# Editing a minibinder against 2-amino-thiazoline-4-carboxylic acid hydrolase

The starting design is a 92-residue minibinder that rests its first helix against helices of the target, 2-amino-thiazoline-4-carboxylic acid hydrolase from Alphaproteobacteria. All structures and effects on binding described here are computed, reflecting a prediction model's judgment of the interface, and none is measured.

Target sequence: MADLPNIARRRLQGEVIKPIYEELVAEIGPARARALLGRAITRSAEAEARRAAAAEPDGETSMERFTALFNATYRDRGLESGLEAEVLSAGPDHLDFDVTRCRFVEVYRELGLGEIADVLSCNRDGTFASAYDPRITLERAQTIAEGADRCTFRYRFKPCGGGV

Starting binder sequence: GKVLEEYEVKGINVKLEYDEKKDVYYILAFSPKKYKFDVKYELLDVAKKAGLPIAGLSYTTEGRLVLKVARKDKEKAEKVVKELVENIKELN

Folding the sequences together gives this model.
């Protein structure tokens, strides 16, 4: 139980969220339902990010530690991680990768939740990064959830003292 | 860009601008963190109902929500801005 694959975890979550979303749409309409779920899910992502940051040695975060977390969460976990990714460049001030296949979007589409895949997943990514380390930001020009052939992740690290 | 309409409600700024060089309109919205998703999904919903294409949605480097609008869709953009502002008044 404690080591559920990411895909299985997302499917179980999606199965519960689907009827909740449908009830919300009926009561408050699609725009407000998406906003409500978006806030709740990004708060969850913030909490996860803060736990991940606190778990770092001496509570210290960096771009390189963020990259290690990405590798441990997705690239090192095999087929059930949820993402197939191609790292383009990585260093102390950036991480550039493309997602060429997103199993999470595939699961949401199977559940009939494709139209809110961004609410359930994509909206989390930038929030997670900044909650983990406020010097990290995400730019992402395109996503598979929105119909592109890949998601283009561009993380940047802006050292303290240089950001003013 | 020439500002054609501008509204401020609940700390949310909504504008309709015209870019003479590109001959396009922009709907721009900037909101407190509290309302970020409310404004985004309300704009998308209102735009879809008005038949305004949403493919031009993006963010500026300052985090402002931007919907690029073709010249031919000016009247739809005006309707969308007004309806968005009215719906924002109903936020908690």
């Amino acid at each position: 139980m404690a080591d559920l694959p990411n895909i299985a975890r997302r499917r179980l979550q999606g199965e519960v969220i689907k009827p909740i979303y449908e009830e919300l749409v009926a009561e408050i309409g699609p725009a407000r339902a998406r906003a409500l779920l978006g806030r709740a899910i990004t708060r969850s992502a913030e909490a996860e990010a803060r736990r991940a940051a606190a778990a770092e040695p001496d509570g210290e975060t960096s771009m390189e530690r963020f990259t290690a977390l990405f590798n441990a969460t997705y690239r090192d976990r095999g087929l059930e991680s949820g993402l197939e990714a191609e790292v383009l460049s990585a260093g102390p001030d950036h991480l550039d990768f493309d997602v060429t296949r997103c199993r999470f979007v595939e699961v949401y589409r199977e559940l009939g939740l494709g139209e809110i895949a961004d609410v359930l997943s994509c909206n989390r990514d930038g929030t997670f990064a900044s909650a983990y380390d406020p010097r990290i930001t995400l730019e992402r020009a395109q996503t598979i959830a929105e119909g592109a052939d890949r998601c283009t992740f561009r993380y940047r690290f802006k050292p303290c003292g240089g950001g003013v | 860009g020439k500002v054609l309409e501008e509204y401020e409600v609940k700390g949310i700024n909504v504008k309709l601008e015209y870019d003479e060089k590109k001959d396009v309109y922009y709907i721009l919205a900037f909101s407190p963190k509290k309302y970020k998703f409310d404004v985004k999904y309300e704009l998308l919903d209102v735009a879809k109902k008005a038949g305004l294409p949403i493919a031009g949605l993006s963010y500026t480097t300052e985090g402002r929500l931007v919907l690029k609008v073709a010249r031919k869709d000016k009247e739809k953009a005006e309707k969308v801005v007004k309806e968005l502002v009215e719906n924002i008044k109903e936020l908690n």

The binder's Phe37 and Tyr41 lie against the target, while its Asp38 and Lys40 form salt bridges. Farther along the helix, Glu42 and Asp45 touch target Ala31, and Lys48 sits near target Arg34. Throughout, residues belong to the binder unless marked as the target's.

## Candidate 1

Problem: What follows from changing Lys33 to His and Lys40 to Asn, both in the first helix?

Solution: The candidate ranks far lower than the start and has no reliable pose. Lys33 only grazes target Glu46, whereas Lys40 forms a salt bridge with target Asp118. Short, neutral Asn cannot keep that bridge, a plausible cause, though the edits are not separated.

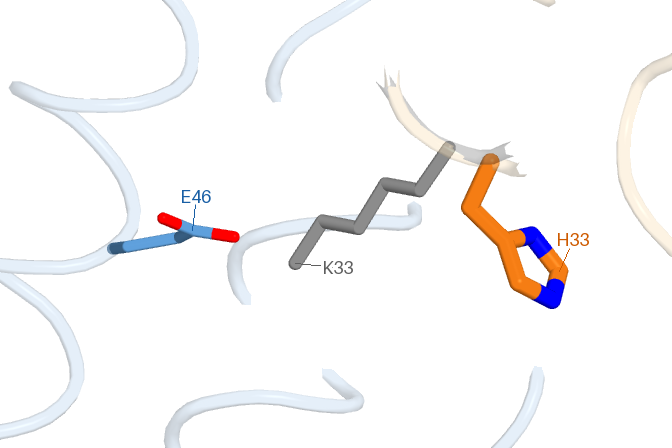
Lys33 to His near target Glu46, overlaid on the earlier pose, with the old side chain gray, the new one orange and the target's residues blue. Each close-up shows one of several predicted models, with close polar atoms joined by dashes; some don't hold up in repeat predictions, and the text doesn't count them.

## Candidate 2

Problem: How does the design fare with the helix edits Phe37 to Asp and Glu42 to Lys?

Solution: Predicted binding is greatly reduced, and the binder's placement becomes uncertain. Phe37 ordinarily covers target Ala35, Gly38, Arg39, Thr42 and Asn123, a patch that small, charged Asp probably fills poorly. Reversing the charge at position 42, beside target Ala31, may also contribute.

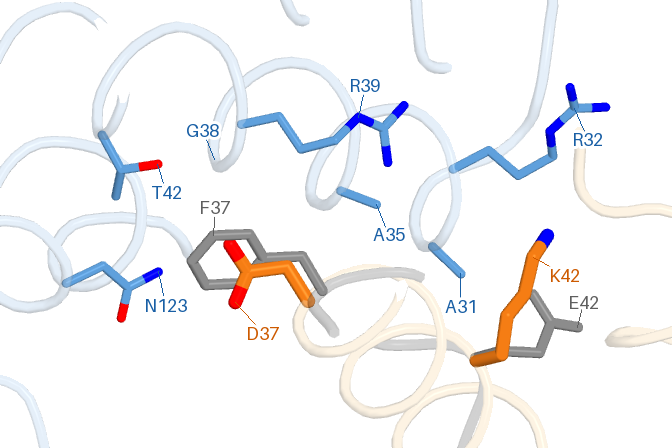
Phe37 to Asp and Glu42 to Lys on the earlier pose, with target Ala31, Arg32, Ala35, Gly38, Arg39, Thr42 and Asn123.

## Candidate 3

Problem: What happens when Phe37 to His accompanies Lys40 to Gln?

Solution: This pair scores far below the start, without a dependable pose. His keeps a ring but is smaller and more polar than Phe, and Gln lacks the charge that pairs with target Asp118. Either could be responsible.

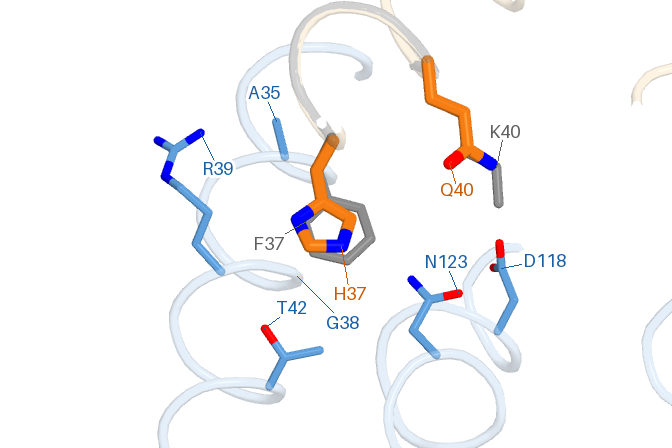
Phe37 to His and Lys40 to Gln on the earlier pose, with target Ala35, Gly38, Arg39, Thr42, Asp118 and Asn123.

## Candidate 4

Problem: Where does Phe37 to His rank when combined with Lys40 to Arg?

Solution: It ranks far lower than the start, and no convincing complex emerges. Keeping a positive charge available for target Asp118 is not enough here. The polar ring, the bulkier Arg or both may fit poorly.

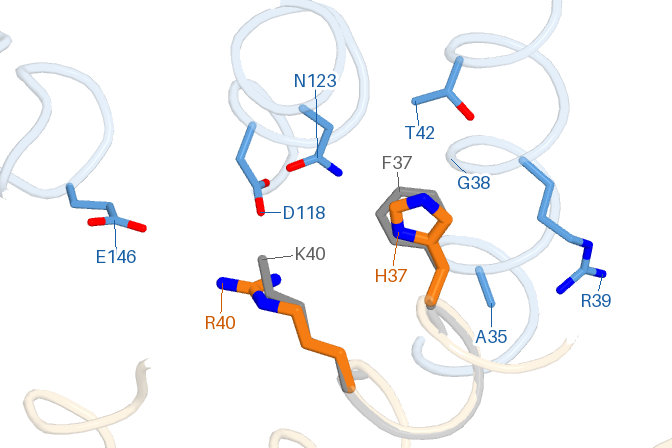
Phe37 to His and Lys40 to Arg on the earlier pose, with target residues including Ala35, Arg39, Asp118, Asn123 and Glu146.

## Candidate 5

Problem: What does the single helix edit Asp45 to Ile do?

Solution: It is expected to reduce affinity sharply. Asp45 rests against target Ala31, but with Ile the binder cannot be placed confidently. A branched, nonpolar side chain may not suit this spot, although that modest contact does not explain so large an effect.

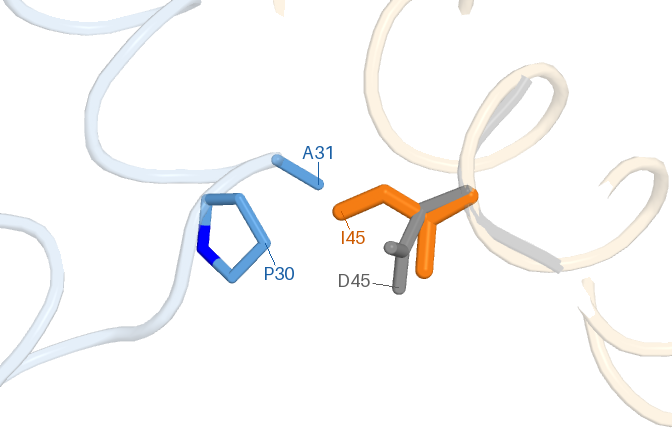
Asp45 to Ile on the earlier pose, beside target Pro30 and Ala31.

## Candidate 6

Problem: How do Tyr41 to Trp in the helix and Asn92 to Phe at the chain's end compare with the start?

Solution: They come out far behind in the prediction, leaving the pose in doubt. Tyr41 lies against target Ala31, Arg34 and Val119 and hydrogen-bonds to target Asp118 and Asn123. Trp is larger and lacks the hydroxyl. Since Asn92 merely brushes target Arg32, losing Tyr is the likelier cause, though unproven.

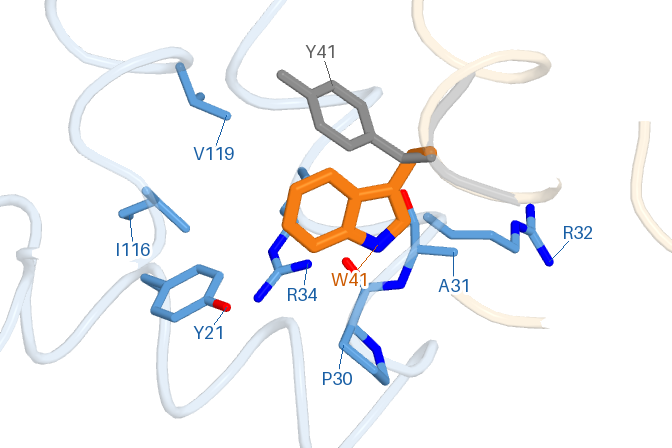
Tyr41 to Trp on the earlier pose, among target residues including Ala31, Arg34 and Val119.

## Candidate 7

Problem: What is the effect of Phe37 to Lys with Asp45 to Ser?

Solution: The candidate scores far below the start, which remains the best design so far. Flexible, charged Lys replaces a ring next to target Arg39 and may be repelled, while Ser shortens the side chain beside target Ala31. With no trustworthy pose, neither edit can be singled out.

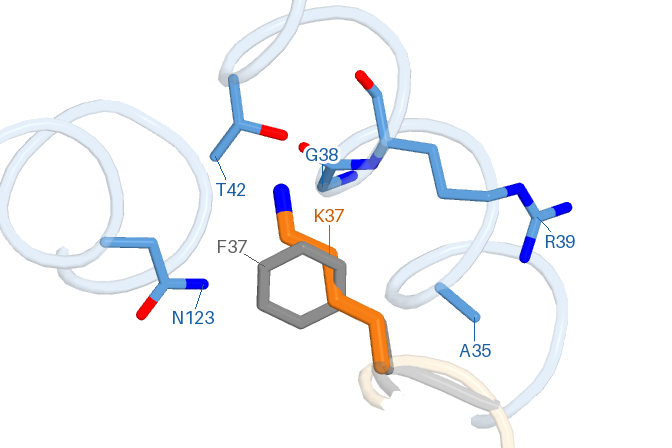
Phe37 to Lys on the earlier pose, with target Ala35, Gly38, Arg39, Thr42 and Asn123.

## Candidate 8

Problem: What follows from Leu44 to Lys and Lys48 to Glu, toward the end of the first helix?

Solution: Predicted binding is improved, and this becomes the best design so far. Leu44 has no lasting target contact, but Lys44 forms salt bridges with target Asp118 and Glu146. Glu48 hardly reaches target Arg34, yet it removes a positive charge from beside that arginine. Better charge matching at either position could explain the gain.

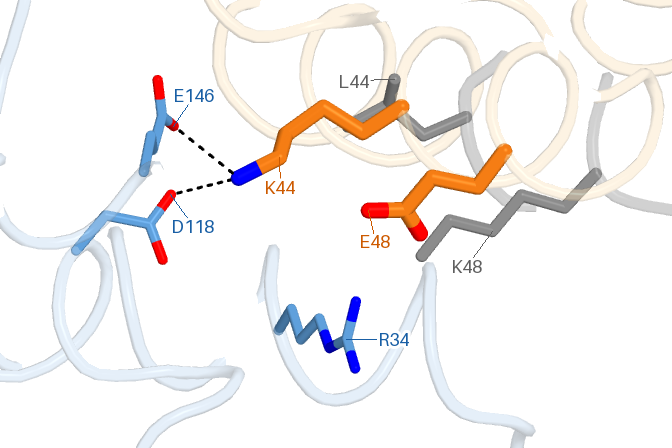
Leu44 to Lys and Lys48 to Glu, with target Arg34, Asp118 and Glu146.

## Candidate 9

Problem: How does the helix edit Asp38 to Leu affect candidate 8?

Solution: The design ranks lower. Leu settles against target Arg32 and Ala35 but gives up the salt bridge to target Arg39. Nonpolar contact seems a poor exchange for a negative charge between these arginines.

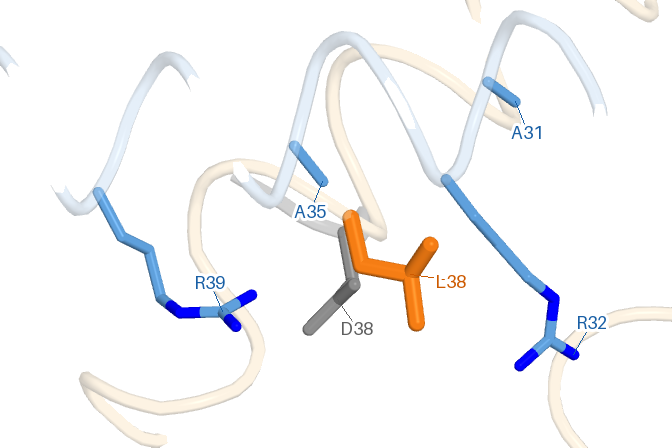
Asp38 to Leu, with target Ala31, Arg32, Ala35 and Arg39.

## Candidate 10

Problem: What do Glu42 to Asp and Val46 to Ala do in the same helix?

Solution: They come out ahead of candidate 8 in the prediction, and both carry forward. Where Glu42 only skims target Ala31 and Arg32, the shorter Asp forms a salt bridge with that arginine. Asp38 also gains packing, a salt bridge and a backbone hydrogen bond with target Arg32. Position 46 has no consistent contact before or after, so the acidic pair is the likelier explanation, though Ala46 may help indirectly.

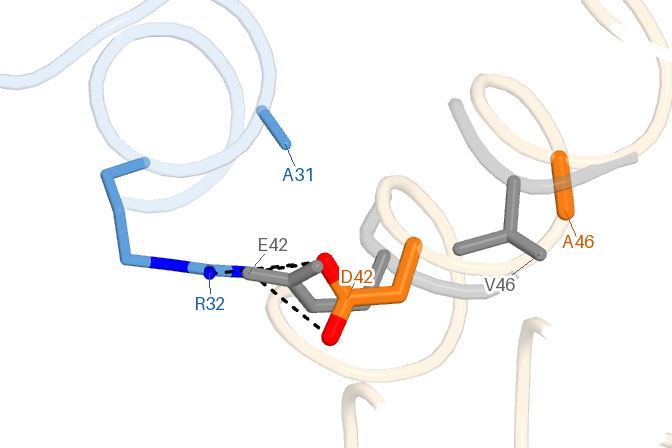
Glu42 to Asp and Val46 to Ala, with target Ala31 and Arg32.

## Candidate 11

Problem: How does Asp38 to Glu fare alongside the loop edit Ala55 to Asn?

Solution: The pair scores below candidate 10. Glu still bridges to target Arg39 and touches target Arg32 and Ala35, but loses the salt bridge and hydrogen bond to target Arg32. Asn55 loses contact with target Ala148, as do Tyr41 with target Ala35 and Ile54 with target Glu146. Either larger side chain may disturb the fit.

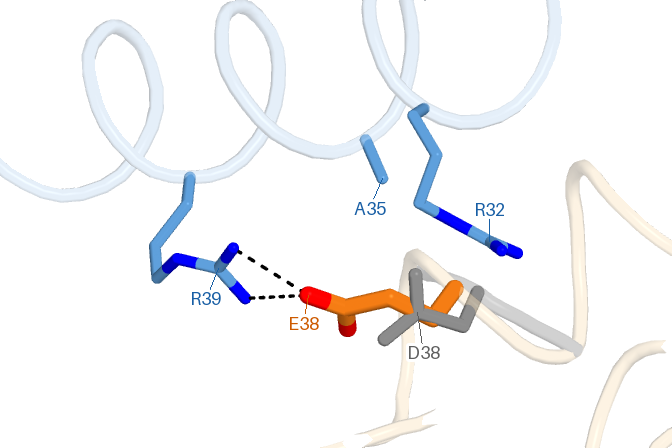
Asp38 to Glu, with target Arg32, Ala35 and Arg39.

## Candidate 12

Problem: What results from Phe37 to Leu with Val80 to Ile in the second helix?

Solution: Predicted binding is reduced relative to candidate 10. Leu keeps target Ala35, Gly38 and Arg39 but misses target Thr42 and Asn123. Asp38 lets go of target Arg32, although Asn87 gains a backbone hydrogen bond there and Asp45 meets target Ala31. Position 80 stays off the interface, suggesting that the lost reach of the ring matters more.

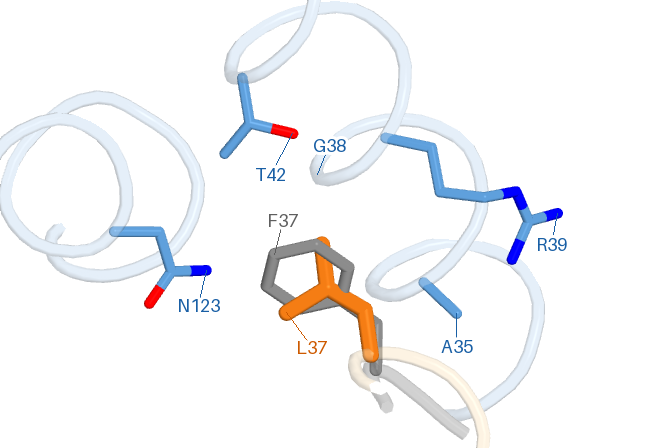
Phe37 to Leu, with target Ala35, Gly38, Arg39, Thr42 and Asn123.

## Candidate 13

Problem: Where does Asp38 to Ala rank on its own?

Solution: It ranks lower than the best design so far. Ala makes only glancing contact with target Arg32 and Ala35, and the salt bridges to target Arg32 and Arg39 disappear. Taken with Leu and Glu, this suggests that both charge and length matter here.

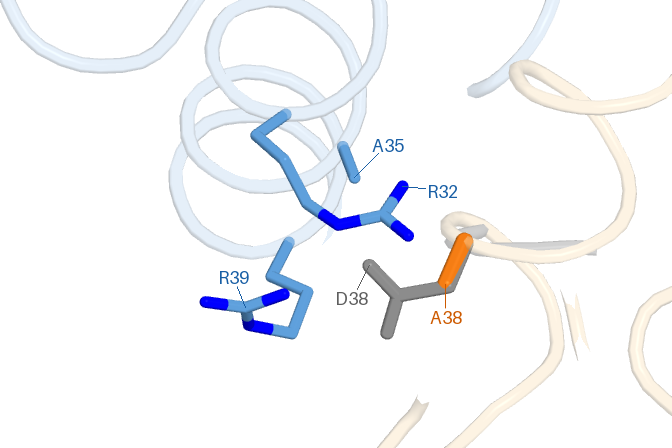
Asp38 to Ala, with target Arg32, Ala35 and Arg39.

## Candidate 14

Problem: What does Lys40 to Arg do by itself?

Solution: The edit is expected to reduce affinity compared with candidate 10. Arg keeps the hydrogen bond to target Asn123 but loses the salt bridge to target Asp118. Packing also lapses between Asp38 and target Arg32, Ile54 and target Glu146, and Ala55 and target Ala148. The site apparently prefers the shape of Lys as well as its charge.

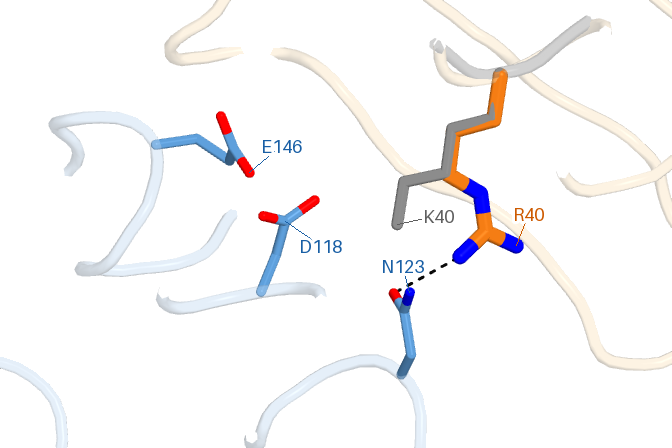
Lys40 to Arg, with target Asp118, Asn123 and Glu146.

## Candidate 15

Problem: What is the effect of Leu28 to Ile in the third strand?

Solution: It scores above candidate 10 and becomes the best design so far. Neither side chain steadily touches the target. Elsewhere, Ala55 gains a backbone-to-backbone hydrogen bond with target Glu146 and contact with target Gly147, while Tyr59 meets target Gly126. The different branching of Ile may adjust the binder's internal packing and bring these residues closer.

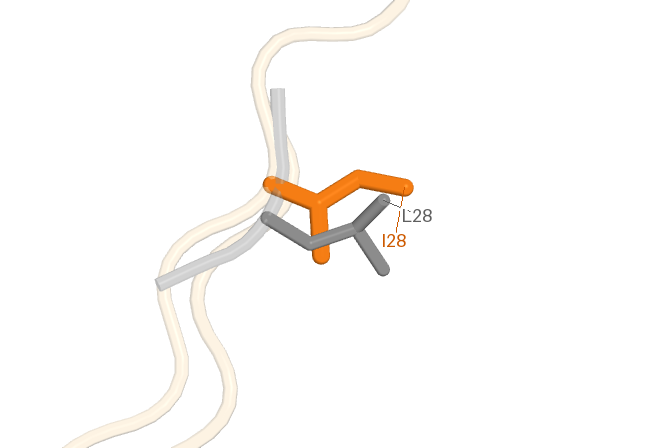
Leu28 to Ile, with no target residue near enough to be drawn.

## Candidate 16

Problem: How does candidate 15 respond to Lys44 to Ser?

Solution: Predicted binding is greatly reduced. Ser just brushes target Arg34 and cannot replace the salt bridges to target Asp118 and Glu146. Ile54 and Ala55 also lose their hold on target Glu146 and Gly147, suggesting that the long, charged Lys helps secure this target loop.

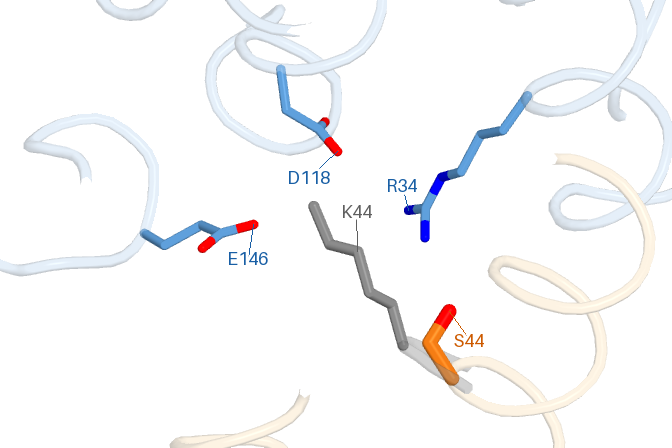
Lys44 to Ser, with target Arg34, Asp118 and Glu146.

## Candidate 17

Problem: What follows from the loop edits Ala55 to Arg and Thr61 to Lys?

Solution: The candidate comes out far behind candidate 15 in the prediction, and the pose shifts. Arg55 loses alanine's contacts with target Glu146, Gly147 and Ala148. Lys61 gains a salt bridge with target Glu139 but gives up threonine's packing against target Thr137 and its hydrogen bonds to the backbone of target Leu138. Ile54, Leu57 and Ser58 lose contacts too. Either long side chain may prevent the backbones from approaching closely.

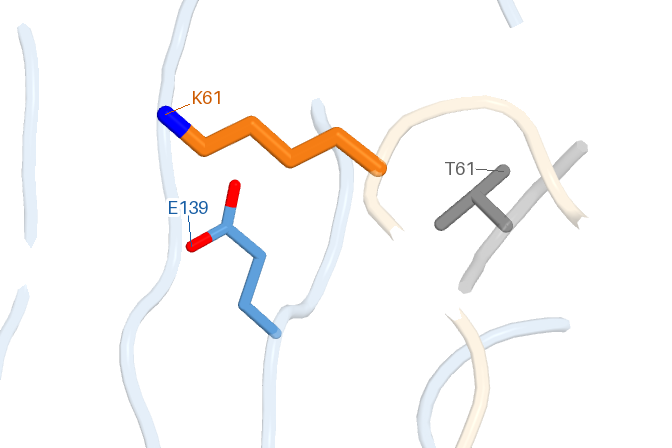
Thr61 to Lys beside target Glu139, with the old binder laid onto the new pose.

## The final design

Candidate 15 is the best overall and ranks far higher than the start. It carries Leu28 to Ile, Glu42 to Asp, Leu44 to Lys, Val46 to Ala and Lys48 to Glu.

Final binder sequence: GKVLEEYEVKGINVKLEYDEKKDVYYIIAFSPKKYKFDVKYDLKDAAEKAGLPIAGLSYTTEGRLVLKVARKDKEKAEKVVKELVENIKELN

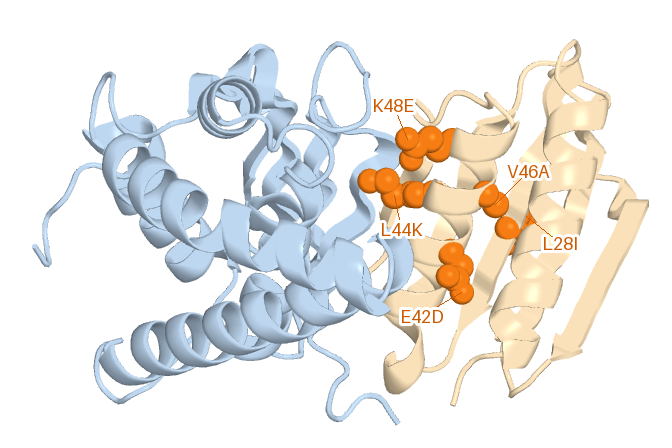
The final complex, with the target pale blue, the binder pale orange and side chains that differ from the start as orange spheres.

## What this target wants from a binder

The predictions favor a helix with aromatic anchors: Phe37 spanning the patch around target Gly38, Thr42 and Asn123, and Tyr41 combining packing with hydrogen bonds to target Asp118 and Asn123. Around them, they favor matched charges of suitable length. Asp38 and Asp42 serve the basic patch of target Arg32 and Arg39, while Lys40 and Lys44 serve the acidic patch of target Asp118 and Glu146. Glu48 avoids a like charge near target Arg34, though its own contribution is not isolated.

Beyond the helix, the favored design hydrogen-bonds backbone to backbone, pairing Ala55 with target Glu146, Tyr59 with target Arg140 and Thr61 with target Leu138. Compact side chains at binder positions 55 and 61 appear to suit this, and Ile28 seems to support it indirectly.

Single edits argue against Leu or Ala at binder position 38, Arg at 40, Ser at 44 and Ile at 45. Less certainly, since the evidence comes from paired edits, the predictions also disfavor replacing either aromatic anchor or enlarging the side chains at positions 55 and 61.